Scientist: The target is serine acetyltransferase from Bacteroides: MNIIELLLSLQLRGWYRIPHFMLALLGLEIPKQVIFNDKNLGGVKFVHRSPGTILHPMTRLGKNVHIYQNVTIGKSRPWDATQKEGGCYIMDDAIICAGAKLLFSDKTLIVGKGTVIGANAVLTQSTGDYEIWAGIPARKIGIRK

The starting design is a 63-residue minibinder: SNEELIKSIEELLKMMEMLFKGFKKMLKDEGSPFDKEELKDFIKDFEAAMDFVKKMLEEAKNQ

Folding the sequences together gives this model.
């Protein structure tokens, strides 16, 4: 576990105020509502300490997910008061590369098991499992072997 | 590995100790823009969190 992962594990054990403050100093925003598989993050890795990564409260992370720096999970239409609250579920073994933007609308955005979201990709639709998605807007470009 | 975990906890604790010294210095600084009662309360919570991390370090070293 790196120091980001340690701070998050403290947050999940009920030590919210100080870990949340320290995460903010380190350039992350990870609300207490974010769901992990267990209090040890279910093996989720914040790669390179993931500076600049901001997760929406309606986020669920599967086992052994890898999240890089500058990842944003948020609403697709922040100006639209009529947008219903969806969420983002990142399934087991998925890899969210540096700078990826995962933007949900009225439905939950699902990143399938083992799927890779490429660097700086803007994902606005759910994926299948073991796929490779890239681009702006993100499209399937391959299968993860 | 347990060795990587110990190193990470030690790194975290180093950062916390440096911040704690800074916050305590701010509390004694009459020119500080921060509300002293809020700062005292924050420092109390910070010290409690540091003590917990120290306990985590001890437990990791004894495995």
């Amino acid at each position: 576990m790196n120091i980001i992962e340690l701070l998050l594990s403290l947050q999940l054990r009920g030590w919210y105020r100080i870990p949340h403050f320290m995460l903010a100093l380190l350039g992350l925003e990870i609300p207490k509502q974010v769901i992990f598989n267990d209090k040890n993050l279910g093996g989720v890795k914040f790669v390179h300490r993931s500076p600049g990564t901001i997760l929406h409260p309606m986020t669920r992370l599967g086992k052994n997910v890898h999240i890089y720096q500058n990842v944003t999970i948020g609403k697709s239409r922040p100006w639209d008061a009529t947008q219903k609250e969806g969420g983002c579920y990142i399934m087991d073994d998925a890899i969210i590369c540096a700078g990826a933007k995962l933007l949900f609308s009225d439905k939950t955005l699902i990143v399938g098991k083992g799927t890779v979201i490429g660097a700086n990709a803007v994902l606005t639709q759910s994926t299948g499992d073991y796929e490779i998605w890239a681009g702006i807007p993100a499209r399937k470009i391959g299968i993860r072997k | 590995s347990n060795e990587e975990l110990i190193k990470s906890i030690e790194e975290l604790l180093k950062m916390m100790e440096m911040l704690f010294k800074g916050f305590k210095k701010m509390l004694k600084d009459e020119g500080s823009p921060f509300d002293k009662e809020e700062l005292k309360d924050f420092i109390k919570d910070f010290e409690a969190a540091m003590d917990f991390v120290k306990k985590m370090l001890e437990e990791a070293k004894n495995q």

All structures and binding outcomes here are computed predictions, not measurements.

What happens when Asp45, on the binder's second helix, is mutated to Asn?

Colleague: That is predicted to weaken binding greatly. Asp45 forms a salt bridge with the target's Arg17 and rests against its Ile18, whereas the mutant cannot be placed reliably on the target. Asn is similar in size but neutral, so the lost negative charge is the likely cause.

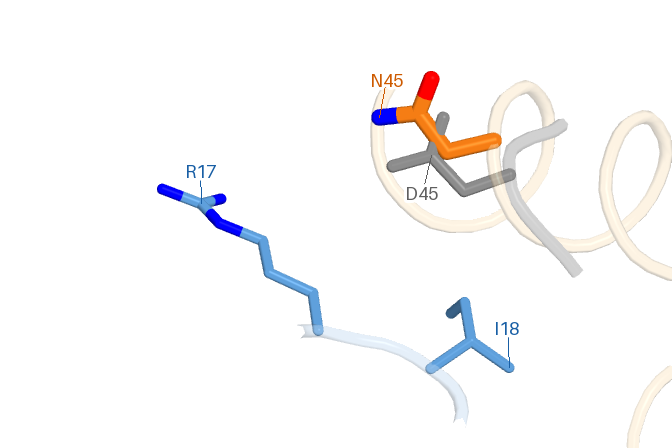
Binder Asp45 to Asn beside target Arg17 and Ile18, with the old side chain in gray, the new one in orange and target residues in blue. Only one of the repeated predictions is pictured each time, with dashes for its possible hydrogen bonds; only those that persist from model to model count as bonds in the text.

Scientist: What about the next residue, Phe46 to Asn?

Colleague: It comes out behind the starting design in the prediction. Both side chains touch target Ile18, but other contacts shift. The binder's Leu19, Asp41 and Ala49 lose their respective links to the target's Leu25, Arg17 and Ile18, although binder Val53 gains target Leu10. The large nonpolar ring may support the surrounding packing better than a small amide can.

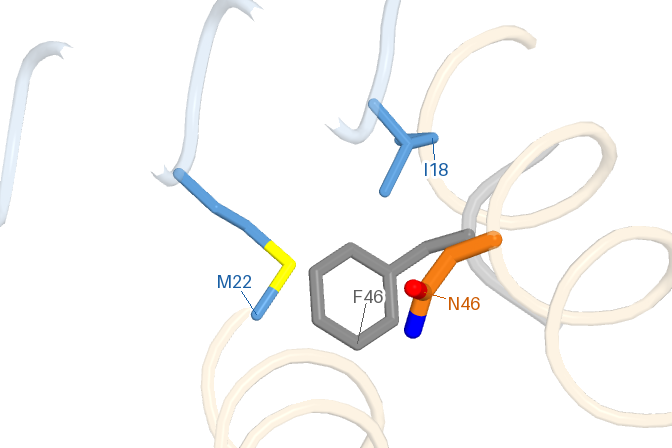
Binder Phe46 to Asn, with target Ile18 and Met22.

Scientist: And Met56 to His, farther along that helix?

Colleague: The mutant falls far behind in the prediction. Met56 only grazes the target's Leu6 and Leu10, yet with His there is no trustworthy bound structure. A polar ring may suit those leucines poorly, but such light contacts hardly explain so large a loss.

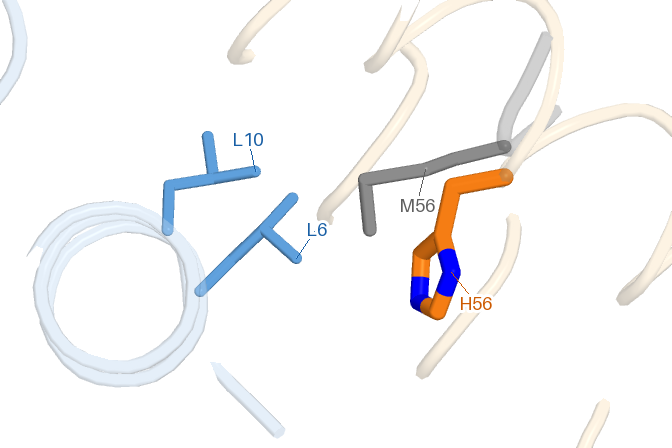
Binder Met56 to His, with target Leu6 and Leu10.

Scientist: How does Leu12 to Ile fare, on the binder's first helix?

Colleague: It is predicted to weaken binding sharply. Leu12 nestles among the target's Leu6, Leu7 and Met22, while the Ile mutant finds no convincing fit. Ile is just as large and nonpolar but branches nearer the backbone, which suggests that shape matters here.

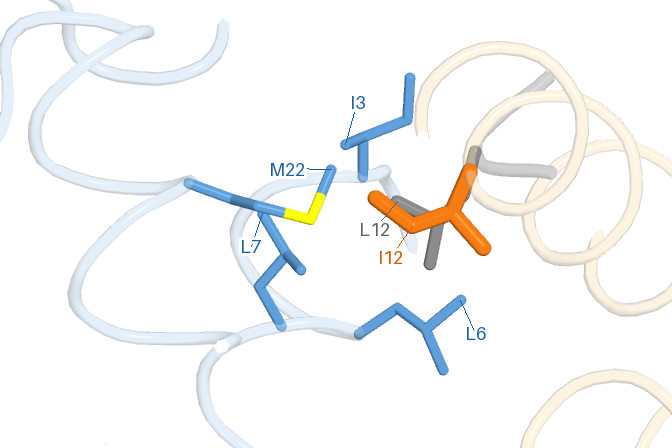
Binder Leu12 to Ile, with target Ile3, Leu6, Leu7 and Met22.

Scientist: Back at binder position 56, what does Met56 to Val do?

Colleague: It comes out far behind in the prediction. The light touch on target Leu6 and Leu10 gives way to an uncertain placement of the whole binder. Val is nonpolar, so polarity alone cannot account for both it and His. Perhaps Met's long, flexible chain supports the binder's own packing.

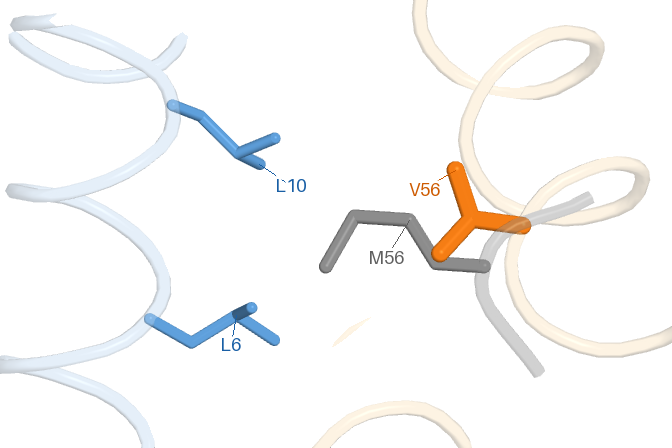
Binder Met56 to Val, with target Leu6 and Leu10.

Scientist: What about Ser8 to Tyr, early in the binder's first helix?

Colleague: Predicted binding is much weaker. Ser8 makes a hydrogen bond to the backbone of target Met1, and the mutant has no dependable docking position. Tyr also has a hydroxyl, but carries it at the end of a bulky ring, probably too far out to make the same bond.

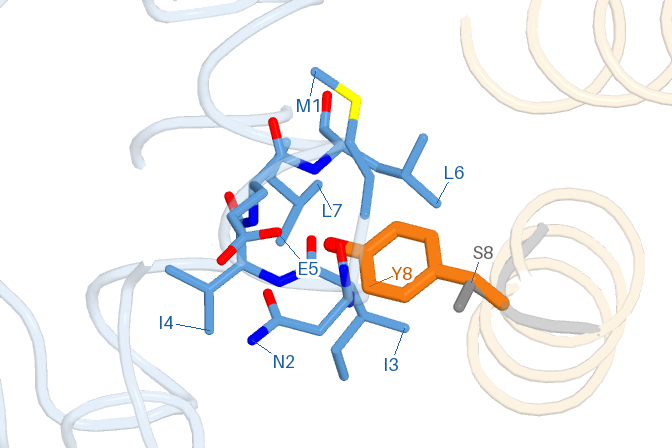
Binder Ser8 to Tyr, laid onto the earlier design's pose, with target residues Met1 through Leu7.

Scientist: And its neighbor, Ile9 to Leu?

Colleague: The prediction is about level, so Ile9 stays. Either side chain lies against target Leu6. This position seems more tolerant of altered branching than binder position 12.

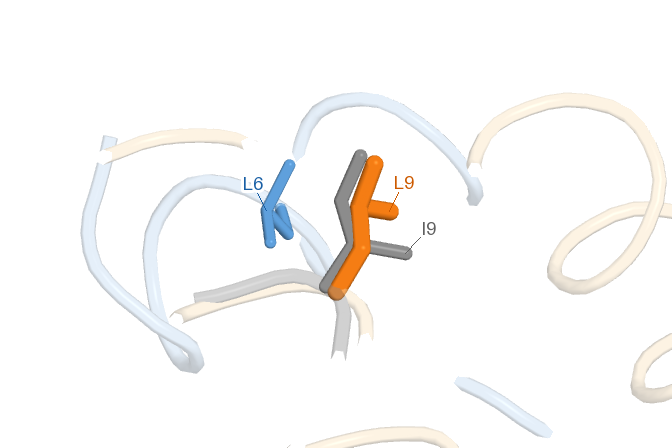
Binder Ile9 to Leu, with target Leu6.

Scientist: What does Ser8 to Trp do to the binder?

Colleague: It is predicted to weaken binding severely. As with Tyr, the serine that bonds to the backbone of target Met1 is gone and no reliable complex emerges. Both results suggest that a large ring is unsuited to this close approach to the target's backbone.

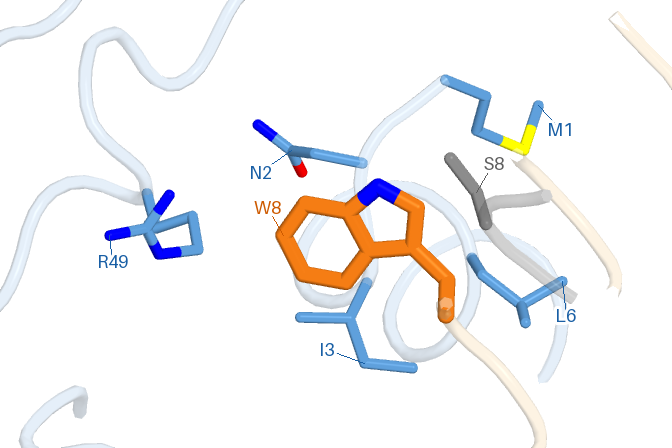
Binder Ser8 to Trp, with target Met1, Asn2, Ile3, Leu6 and Arg49.

Scientist: How about Ala49 to Ile, on the binder's second helix?

Colleague: That comes out far ahead in the prediction and becomes the best design so far. Ala49 touches the target's Trp15 and Ile18. Ile keeps both and also reaches its Leu10 and Pro19, while binder Val53 gains contact with that same Leu10. The larger side chain appears to fill a nonpolar hollow that a methyl group leaves partly empty, shielding more greasy surface from water.

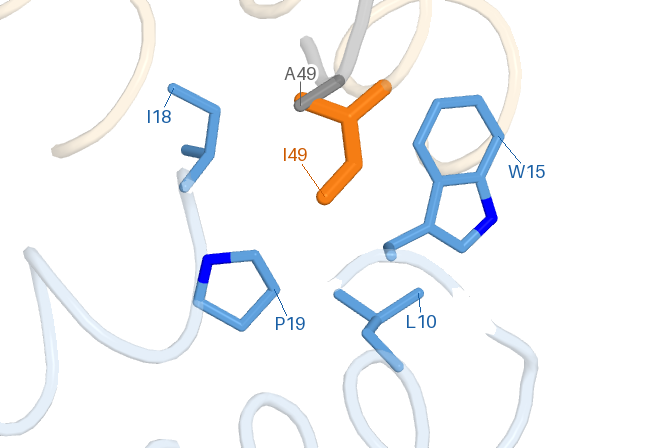
Binder Ala49 to Ile, with target Leu10, Trp15, Ile18 and Pro19.

Scientist: With Ile49 carried forward, what does Glu38 to Arg do on the same helix?

Colleague: It is predicted to weaken binding, so Glu38 stays. Glu only brushes target Arg17, and Arg makes no lasting contact with the target. The binder's Asp45, Ala48 and Ile49 also lose their packing against target Ile18, Trp15 and Leu10, respectively. Reversing the charge near Arg17 may nudge the helix out of position.

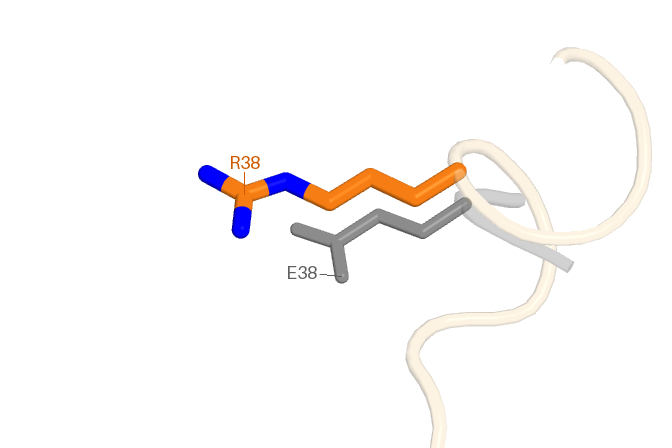
Binder Glu38 to Arg, with no target residue near enough to be drawn.

Scientist: And Phe52 to Tyr, also on the second helix?

Colleague: This is predicted to strengthen binding, and Tyr52 joins Ile49 in the best design so far. Phe contacts the target's Leu10, Arg13 and Trp15, while Tyr keeps Leu10 and Trp15. The added hydroxyl might suit a partly exposed position, but no new contact explains the gain.

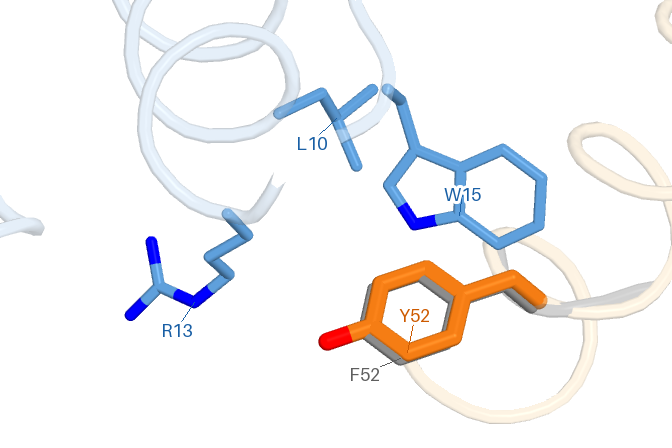
Binder Phe52 to Tyr, with target Leu10, Arg13 and Trp15.

Scientist: On that design, what happens with Asp45 to Glu?

Colleague: Predicted binding is essentially unchanged, and Asp45 is retained. Glu preserves the salt bridge to target Arg17 and the contact with target Ile18, and its longer chain also lies along the arginine. Set beside the earlier Asn mutant, this suggests that charge matters more than length here.

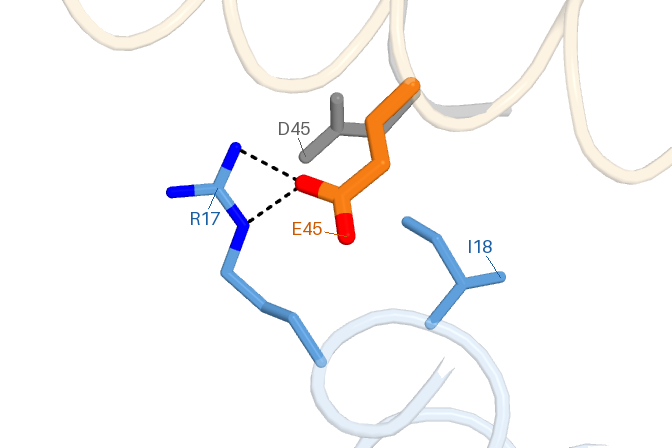
Binder Asp45 to Glu, with target Arg17 and Ile18.

Scientist: How does Leu12 to Ile fare now that the binder carries Ile49 and Tyr52?

Colleague: It comes out far behind the best design so far in the prediction. This time the mutant has a modelled fit, with Ile touching target Ile3, Leu6 and Leu7 just as Leu does. However, binder Ile9 loses its contact with target Leu6. Branching near the backbone may disturb how the first helix sits, even when the mutated residue keeps its partners.

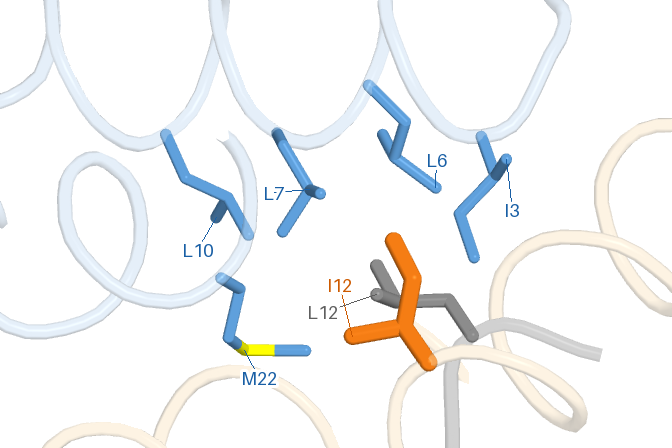
Binder Leu12 to Ile, with target Ile3, Leu6, Leu7, Leu10 and Met22.

Scientist: What about Phe42 to Trp, on the binder's second helix?

Colleague: It comes out ahead in the prediction, so Trp42 is added to the best design so far. Like Phe, it lies against the target's Arg17, Ile18 and Phe21, and elsewhere binder Met15 gains contact with target Leu25. The broader ring probably covers the same patch more fully. Aromatic faces pair well with both nonpolar side chains and arginine.

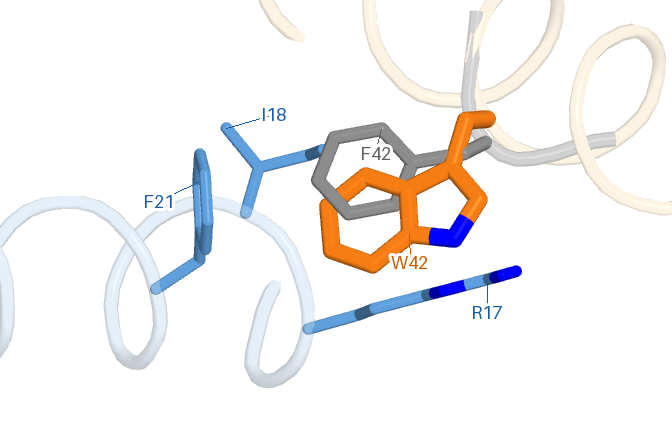
Binder Phe42 to Trp, with target Arg17, Ile18 and Phe21.

Scientist: And Glu11 to Arg, on the binder's first helix?

Colleague: The prediction hardly moves, and Glu11 is kept. Its salt bridge with target Arg49 disappears in the mutant, where Arg only skims target Ile3. That bridge seems to contribute little, perhaps because water competes well for its charges.

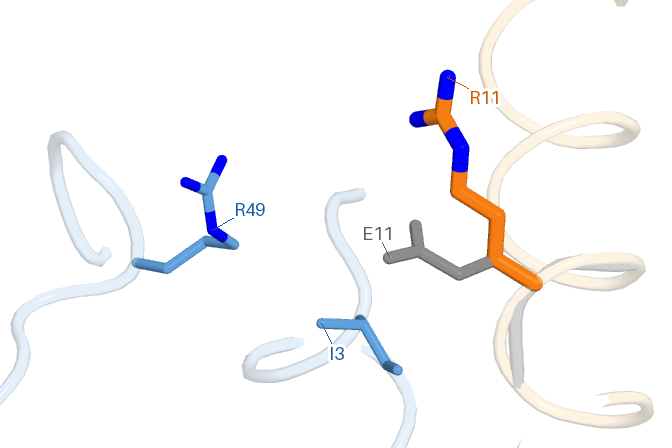
Binder Glu11 to Arg, with target Ile3 and Arg49.

Scientist: What does Ile49 to Tyr do on the second helix?

Colleague: It is predicted to weaken binding greatly. Tyr keeps the contacts with target Trp15, Ile18 and Pro19 and adds a hydrogen bond to the backbone of target Tyr16. Binder Leu12 gains target Met22, but binder Val53 loses target Leu10. The ring may be too large for the hollow that Ile fits, shifting the binder at a cost the new bond cannot repay.

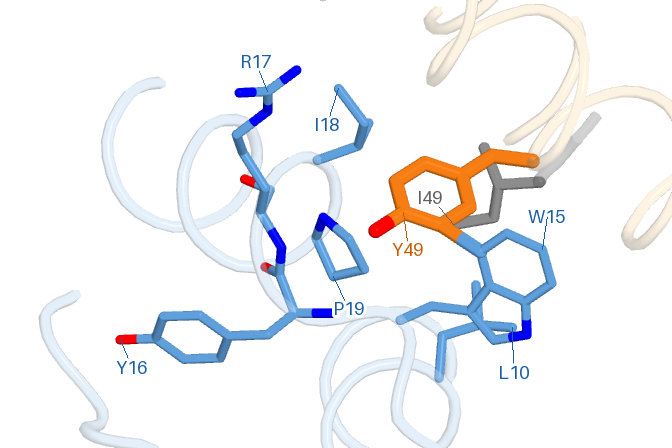
Binder Ile49 to Tyr, with target Leu10 and Trp15 through Pro19.

Scientist: How about Asp41 to Arg, on that same helix?

Colleague: It is roughly a tie in the prediction, so Asp41 remains. Although Asp41 forms a salt bridge with target Arg17 in the starting design, it now makes only glancing contact. The mutation puts a positive charge near Arg17 without an evident penalty, possibly because both flexible side chains can turn toward water.

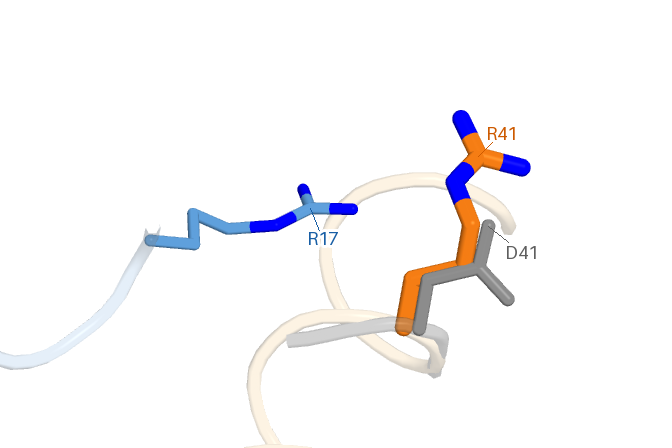
Binder Asp41 to Arg, with target Arg17.

Scientist: What if binder position 52 is changed back, Tyr52 to Phe?

Colleague: Predicted binding stays about the same, and Tyr52 is retained. Both rings contact target Leu10 and Trp15, and Phe regains target Arg13. Tyr's earlier advantage does not show with Trp42 present, so the hydroxyl's benefit is uncertain and may depend on the rest of the design.

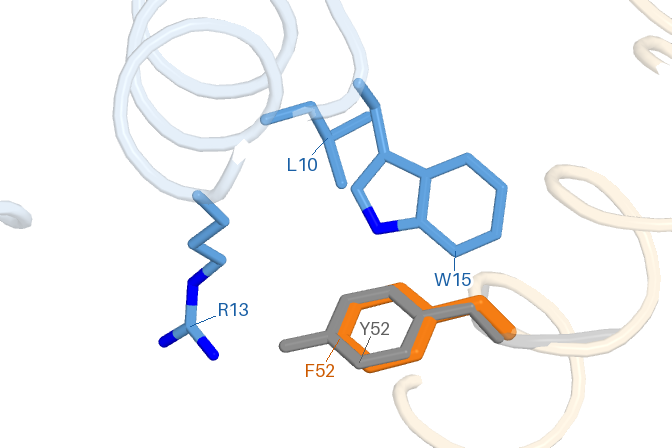
Binder Tyr52 to Phe, with target Leu10, Arg13 and Trp15.

Scientist: And the binder's Trp42 to His?

Colleague: That falls far behind in the prediction. Where Trp covers the target's Arg17, Ile18 and Phe21, His scarcely reaches Arg17, and binder Phe23 also loses its hold on target Phe21. His is smaller and more polar than either Phe or Trp, so all three fit the idea that this patch favors a broad, mostly nonpolar ring.

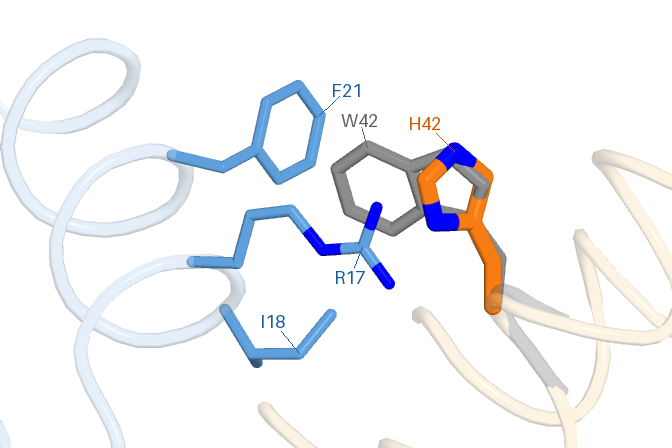
Binder Trp42 to His, with target Arg17, Ile18 and Phe21.

Scientist: Which design is best overall?

Colleague: The one combining Phe42 to Trp, Ala49 to Ile and Phe52 to Tyr. It comes out far ahead of the starting design in the prediction, and its interface is modelled with confidence.

Its sequence is: SNEELIKSIEELLKMMEMLFKGFKKMLKDEGSPFDKEELKDWIKDFEAIMDYVKKMLEEAKNQ

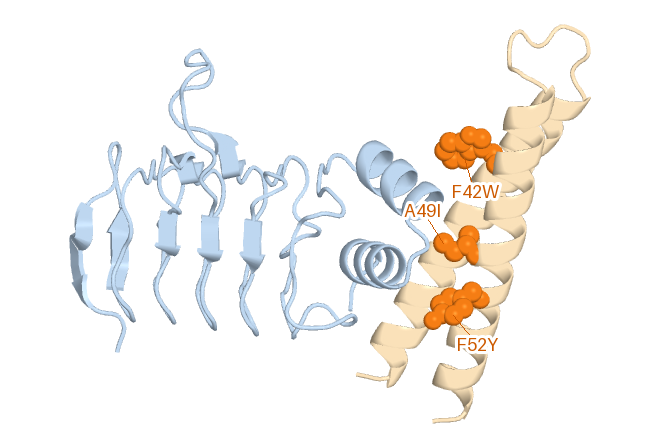
The whole final complex, with the target in pale blue, the binder in pale orange and side chains that differ from the start as orange spheres.

Scientist: So what does this target want from a binder?

Colleague: The predictions favor two helices presenting a closely fitted, mostly nonpolar face. On the binder's second helix, they favor a broad aromatic ring at 42, with Trp the best tried, over target Arg17, Ile18 and Phe21. Binder position 45 suits a negative charge, Asp or Glu, paired with target Arg17. At binder position 49, Ile does better than either Ala or Tyr against target Trp15, Ile18 and Pro19, while at 52 either Tyr or Phe serves beside target Leu10 and Trp15. The binder's Phe46 and Met56 are best kept, despite their modest direct contacts.

On the first helix, the predictions favor small Ser8 by the backbone of target Met1, and Leu12 against target Ile3, Leu6 and Leu7. Binder position 9 accepts Ile or Leu. The binder's Met15, Met16, Leu19 and Phe23 cover the target's Phe21, Met22, Leu25 and Leu26, though no mutant tests them.

As for what to avoid in the binder, the predictions disfavor bulky rings at 8, Ile at 12, Arg at 38, His at 42, Asn at 45 or 46, Tyr at 49, and His or Val at 56. They tolerate charge reversal at 11 and 41, so the salt bridge they most favor preserving runs from binder position 45 to target Arg17.